Tuning a nanobody against the RelE toxin

The target is the addiction module toxin RelE from candidate phyla bacteria, possibly one domain of it: MSFNFRLIAAKNIYKSLSKIPLPWRERIVKAIDDLAYNPYRGEKLWREFIGKRKIRVWPYRIIYSVDEKRKIVYILDVGHRQGVYK

The starting binder is a nanobody: EVQLVESGGGVVQPGGSLRLSCAASGFTFSISIMYWYRQAAGIERELIASIISNGSTSYVDSVKGRFTISRDNSENTMYLQMNSLRAEDTGLYYCAKRELEDLGDGYEISPGGYVWGQGTLVTVSS

The site spans a RelE strand, R6 to A10, and nearby helices. The nanobody's CDR3 loop pairs with that strand through the backbones of Y107 and I109, while its R98 forms a salt bridge with target D33. CDR1, CDR2 and the framework meet the helical surface around target S18, L22 and R25.

Residues are numbered sequentially along each chain, not by an antibody scheme. Each round mutates the best design so far, called the parent. All structures and binding effects here are computed predictions, not laboratory measurements.

Q: What do L100->F, E108->I, I109->V and G112->A do together in round 1?

A: Predicted affinity is far lower, and the parent stays. In the parent, L100 rests on target Y14, E108 pairs with target R6, and the backbones of I109 and G112 bond to target L7 and D33. The mutant cannot be placed reliably, so its contacts are unknown.

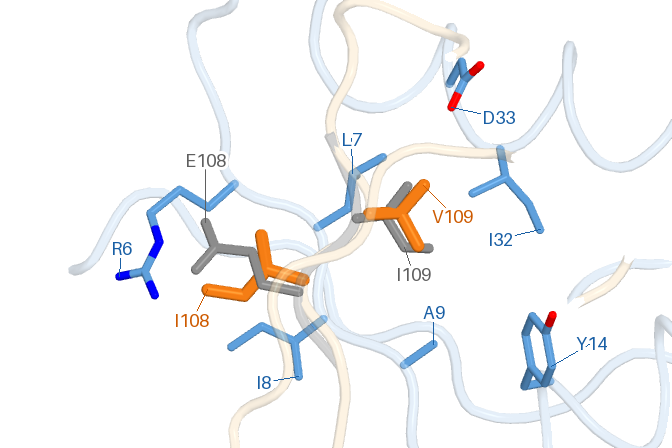
I109->V and E108->I near target R6, L7 and I8, with old side chains gray, new ones orange and target residues blue. Dashes in these pictures mark polar contacts in a single prediction; the text goes by what most predictions agree on, which may be fewer bonds.

Q: How does S110->E fare in round 2?

A: Predicted affinity is essentially unchanged, so it is not kept. This CDR3 serine has no stable contact, and glutamate only grazes target D33.

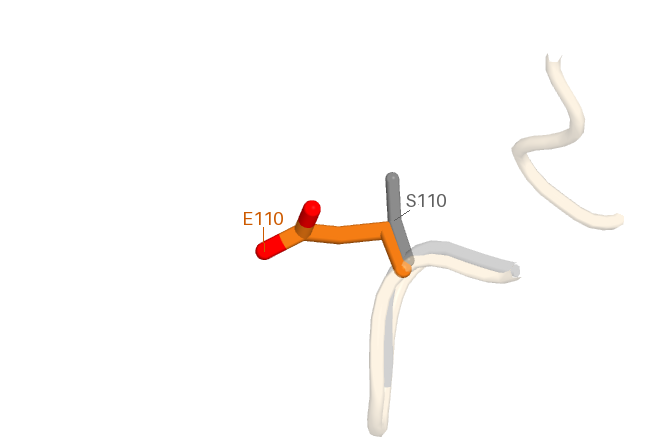
S110->E, with no target residue near enough to draw.

Q: Round 3 tries I52->A in CDR2. What happens?

A: It is expected to enhance affinity and joins the parent. Both side chains lie against target S18, so the contacts do not explain the gain. A smaller group may simply fit more easily.

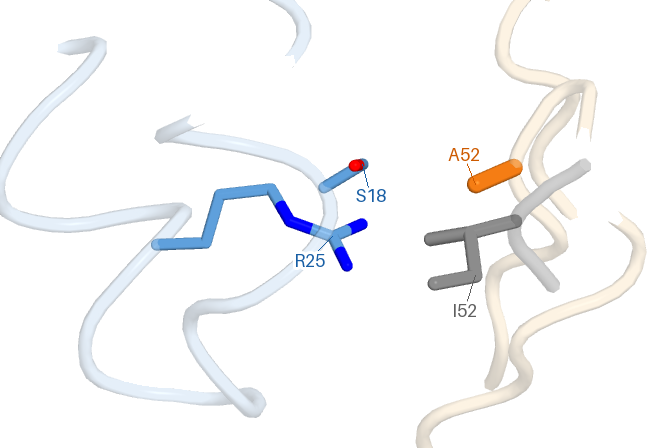
I52->A beside target S18 and R25.

Q: What about E101->R and G106->E, both in CDR3, in round 4?

A: Predicted affinity is higher, and both carry forward. Position 101 has no lasting contact either way, but where G106 only brushed the target, E106 lies along its I8, A9 and A10. Binder D105 gains a backbone hydrogen bond to target K11, and binder E108 replaces L103 against target I8. A closer fit to the strand may be the reason, though neither mutation is tested alone.

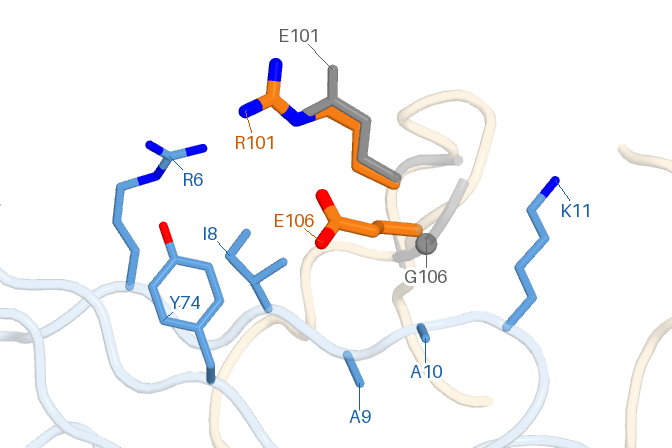
G106->E and E101->R, with target I8, A9, A10 and K11.

Q: Round 5 pairs S58->T with Y59->F in CDR2. What is the result?

A: The pair is expected to reduce affinity and is dropped. T58 still touches target L22 but lacks serine's hydrogen bond to its backbone, and F59 loses tyrosine's faint contact with the same residue.

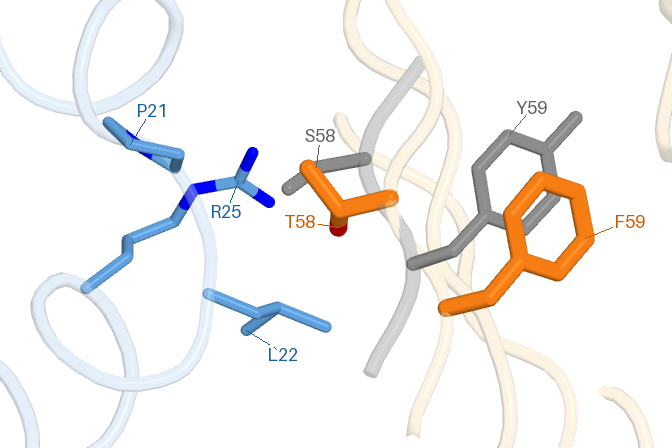
S58->T and Y59->F near target P21, L22 and R25.

Q: And S58->A by itself, in round 6?

A: Predicted affinity is lower, so serine stays. Alanine sits against target L22 but has no hydroxyl to offer its backbone, which suggests that the hydrogen bond is useful.

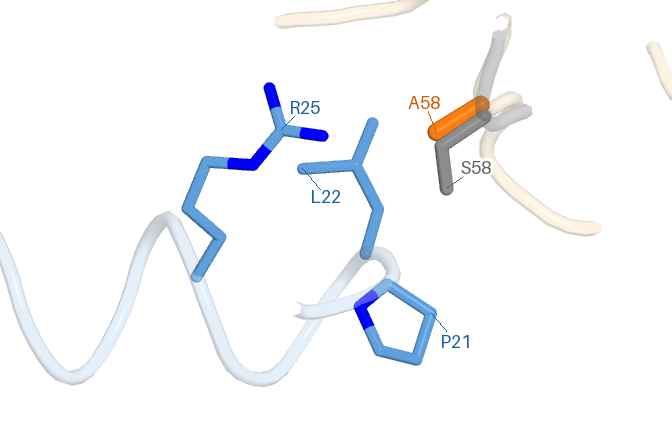
S58->A near target P21, L22 and R25.

Q: What does L100->F do alone in round 7?

A: It lowers predicted affinity and is set aside. Either CDR3 side chain contacts target Y14, but the backbone bond between binder D105 and target K11 disappears. The larger ring may nudge the loop out of place.

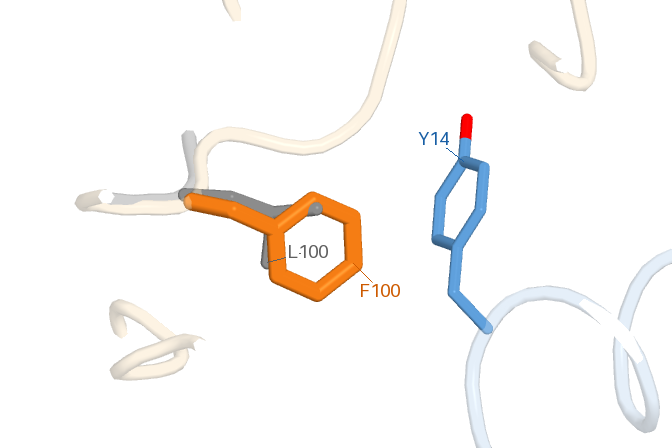
L100->F beside target Y14.

Q: Round 8 combines I31->K and I33->E in CDR1 with S58->A. How does that go?

A: The combination is expected to enhance affinity and becomes the parent. Position 31 stays out of steady contact. Position 33 trades packing against target Y14 and S18 for a salt bridge with target R25. A58 again gives up the hydrogen bond, so it probably rides along on a gain made elsewhere. Binder V60 now meets target L22, while binder A52 and R98 lose touch with target S18 and V29, respectively.

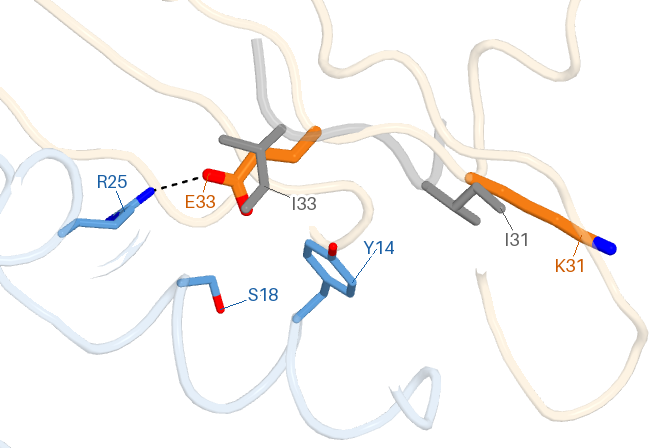
I33->E and I31->K, with target Y14, S18 and R25.

Q: What follows from G112->S in round 9?

A: Predicted affinity is much lower, and glycine remains. This CDR3 position keeps its backbone hydrogen bond to target D33, so the contacts leave the large drop unexplained.

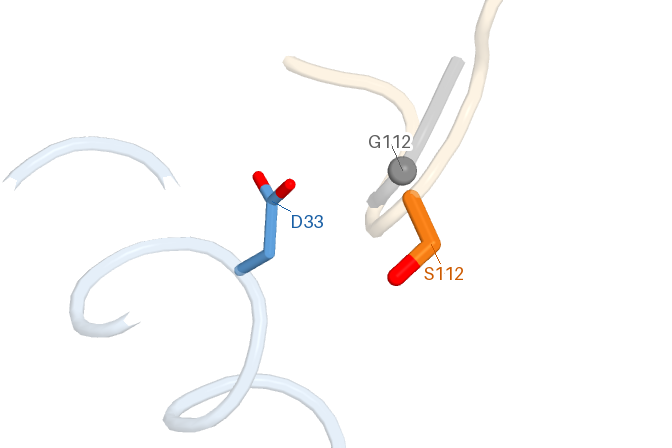
G112->S beside target D33.

Q: Round 10 makes P111->R next door. What is the effect?

A: It is expected to reduce affinity sharply and is rejected. Proline nestles among target L7, D33, A36 and Y37. Arginine keeps only Y37 of these and hydrogen bonds to target N4 and F5, while binder G112 loses its bond to target D33. New polar contacts apparently cannot replace a compact ring that also restrains the loop.

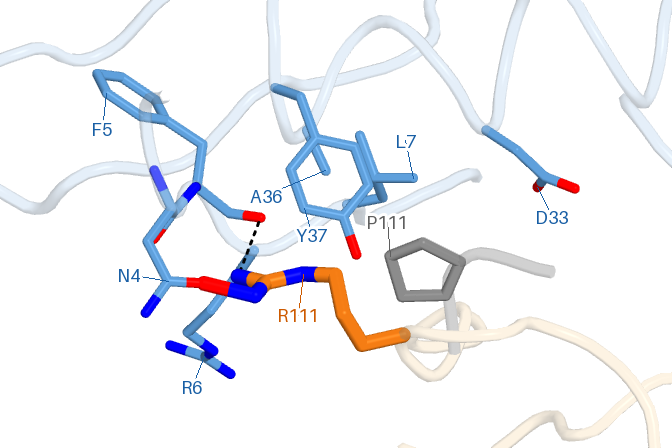
P111->R among target N4, F5, L7, D33, A36 and Y37.

Q: How does R98->Y in CDR3 turn out in round 11?

A: Predicted affinity is far lower, so R98 stays. Tyrosine lacks the charge for a salt bridge with target D33, and no dependable binding mode emerges. That charge pair probably helps anchor the loop.

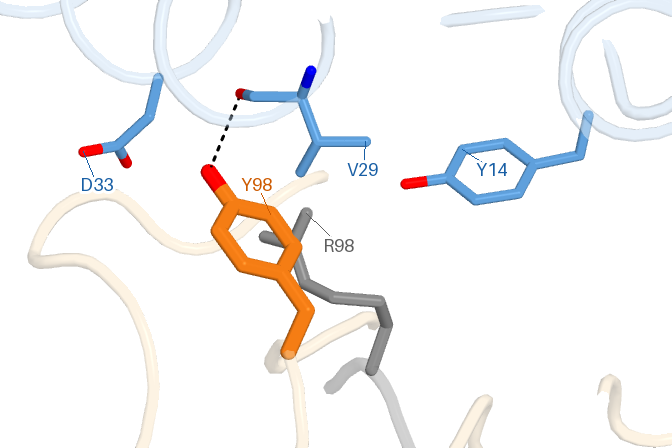
R98->Y near target Y14, V29 and D33.

Q: Round 12 restores a starting residue with E33->I. What changes?

A: Predicted affinity is lower, and glutamate is retained. Isoleucine only skims target Y14 and R25, the salt bridge is gone, and binder V60 and P111 slip off target L22 and Y37. This single mutation supports crediting E33 with at least part of round 8's gain.

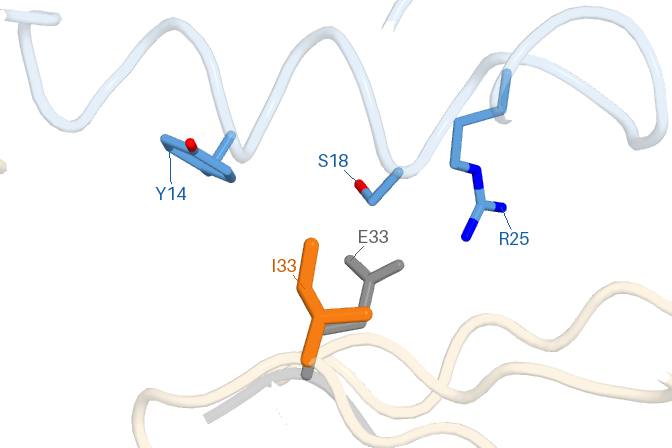
E33->I near target Y14, S18 and R25.

Q: What do A58->I and Y107->M bring in round 13?

A: They are expected to reduce affinity greatly, and neither is kept. I58 still meets target L22, and M107 preserves tyrosine's backbone bond to target A9 and its packing with K11 and Y14. Binder P111 loses target Y37, but that hardly explains so large a fall.

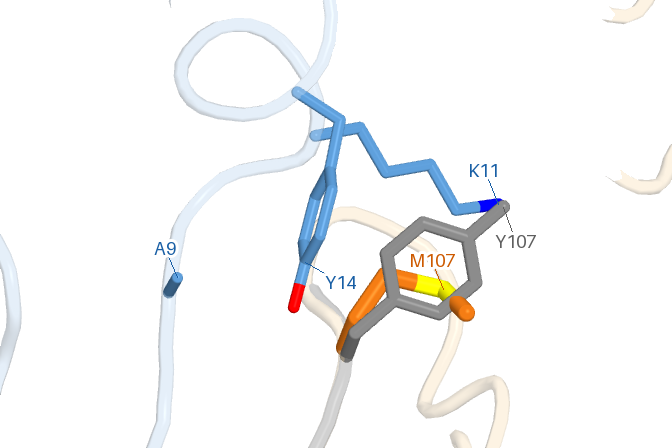
Y107->M beside target A9, K11 and Y14.

Q: Round 14 spans all three CDRs with Y35->P, Y59->H, R98->S and I109->N. What comes of it?

A: Predicted affinity is much lower, and the parent stands. The mutant's placement is too uncertain to read contacts from. Y35 and Y59 had little or no contact, but R98 paired with target D33 and I109 lay against target L7 and Y14. Losing either could hurt, as could a proline distorting the fold.

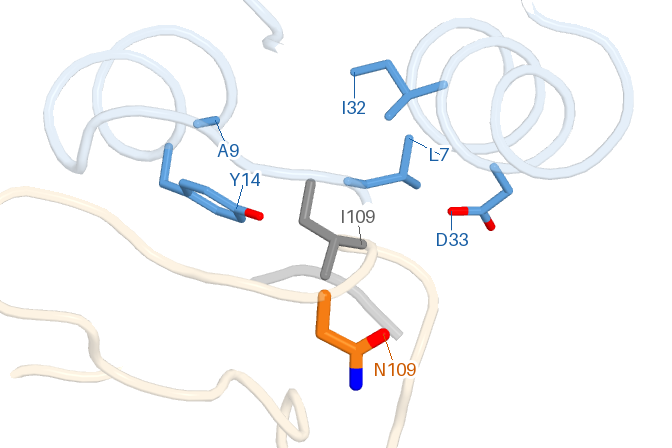
I109->N among target L7, A9 and Y14.

Q: Where does A58->V lead in round 15?

A: To lower predicted affinity, so alanine stays. Valine reaches target P21 and R25 as well as L22, but touching more is not necessarily fitting better. Its branched side chain may crowd this spot.

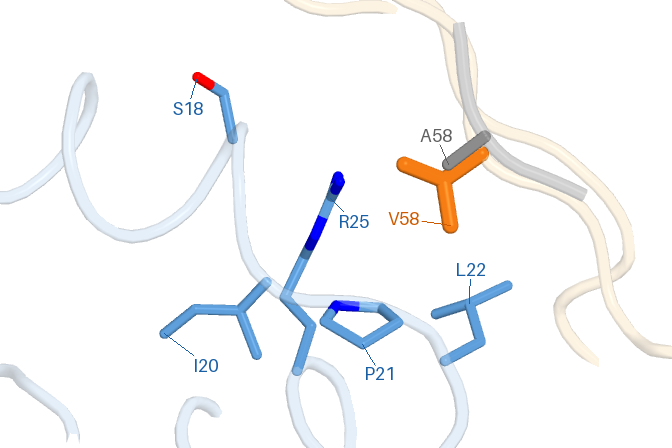
A58->V near target P21, L22 and R25.

Q: Round 16 alters CDR3 with E106->Q, Y107->T and Y114->R. How does it compare?

A: Predicted affinity is far lower, and all three are discarded. R114 swaps a glancing contact with target V29 for a salt bridge to E26, and binder R98 regains V29. However, Q106 keeps target I8 while losing A9 and A10, and T107 keeps its backbone bond and target Y14 while losing K11. Thinner packing along the strand may outweigh the new charge pair.

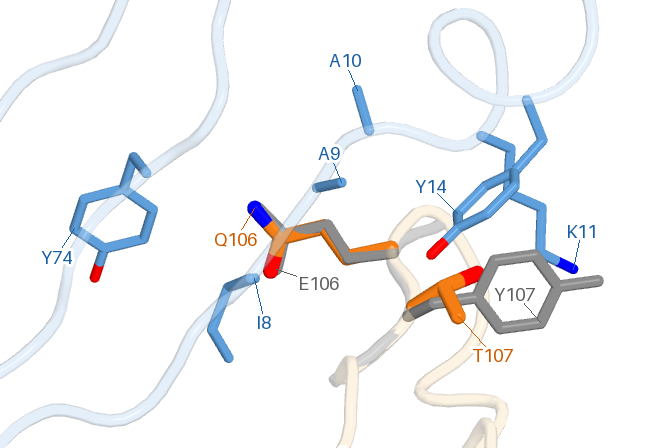
Y107->T and E106->Q along target I8, A9, A10, K11 and Y14.

Q: What happens with N54->D, S56->L, S110->E and G112->R in round 17?

A: The set is expected to enhance affinity and becomes the parent. In CDR2, position 54 still has no stable contact, while L56 reaches target S18 and K19, which serine did not. Position 110 shifts from grazing target D33 to grazing F3. R112 keeps the backbone bond to target D33, lies against D33 and Y37, and forms a salt bridge with D34. Its reach and charge may explain the contrast with serine, although L56 could share the credit.

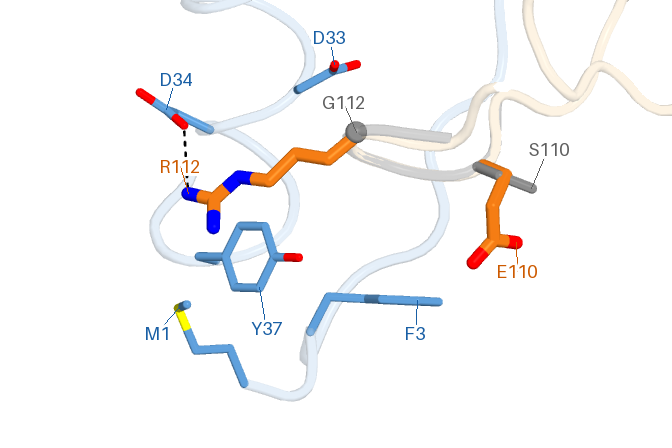
G112->R and S110->E near target F3, D33, D34 and Y37.

Q: Round 18 tries E110->P with R112->G. What is the outcome?

A: Predicted affinity is lower, and the parent is kept. Glycine holds the backbone bond to target D33 but gives up arginine's packing and salt bridge. P110 loses the light touch on target F3, and binder P111 moves from target L7 to D33. This fits a useful role for R112, though the new proline may also matter.

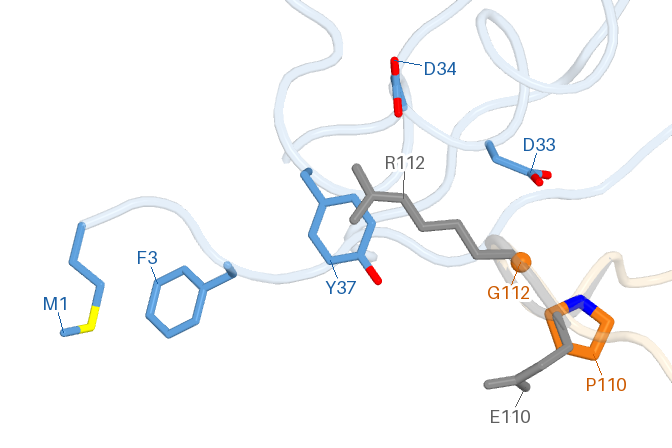
R112->G and E110->P near target F3, D33, D34 and Y37.

The best design comes from round 17, with a confidently modelled interface and far higher predicted affinity than the start. It carries I31->K, I33->E, I52->A, N54->D, S56->L, S58->A, E101->R, G106->E, S110->E and G112->R.

Its sequence is: EVQLVESGGGVVQPGGSLRLSCAASGFTFSKSEMYWYRQAAGIERELIASIASDGLTAYVDSVKGRFTISRDNSENTMYLQMNSLRAEDTGLYYCAKRELRDLGDEYEIEPRGYVWGQGTLVTVSS

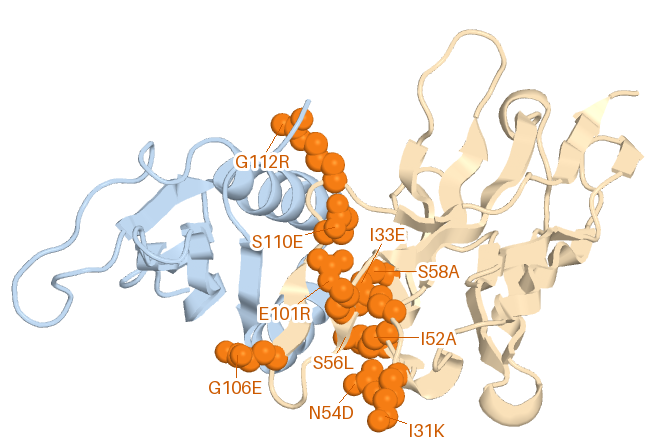
The final complex, with the target pale blue, the binder pale orange and side chains that differ from the start as orange spheres.

Against RelE, the predictions favor a CDR3 laid along the target strand, with the backbones of D105, Y107 and I109 bonded to target K11, A9 and L7. Binder E106 covers the strand, the hydrophobic L100, Y107 and I109 gather at target Y14, and the compact P111 fits among target F3, L7, A36 and Y37.

They also favor matched charges. The clearest cases are binder E33 opposite target R25 and binder R98 opposite target D33. Binder R112 with target D34 has support only from combined mutations, and the bridges from binder E108 and D102 to target R6 and K11 are never tested alone. In CDR2, small residues are preferred at 52 and 58, where serine beats alanine in the one direct comparison, while binder L47 and V60 give target L22 hydrophobic neighbors.

The predictions argue against branched side chains at binder position 58, phenylalanine at 100, arginine at 111, serine at 112 and removing the charge at 33 or 98. Replacing Y107 or I109 also looks risky, though those mutations always come with others.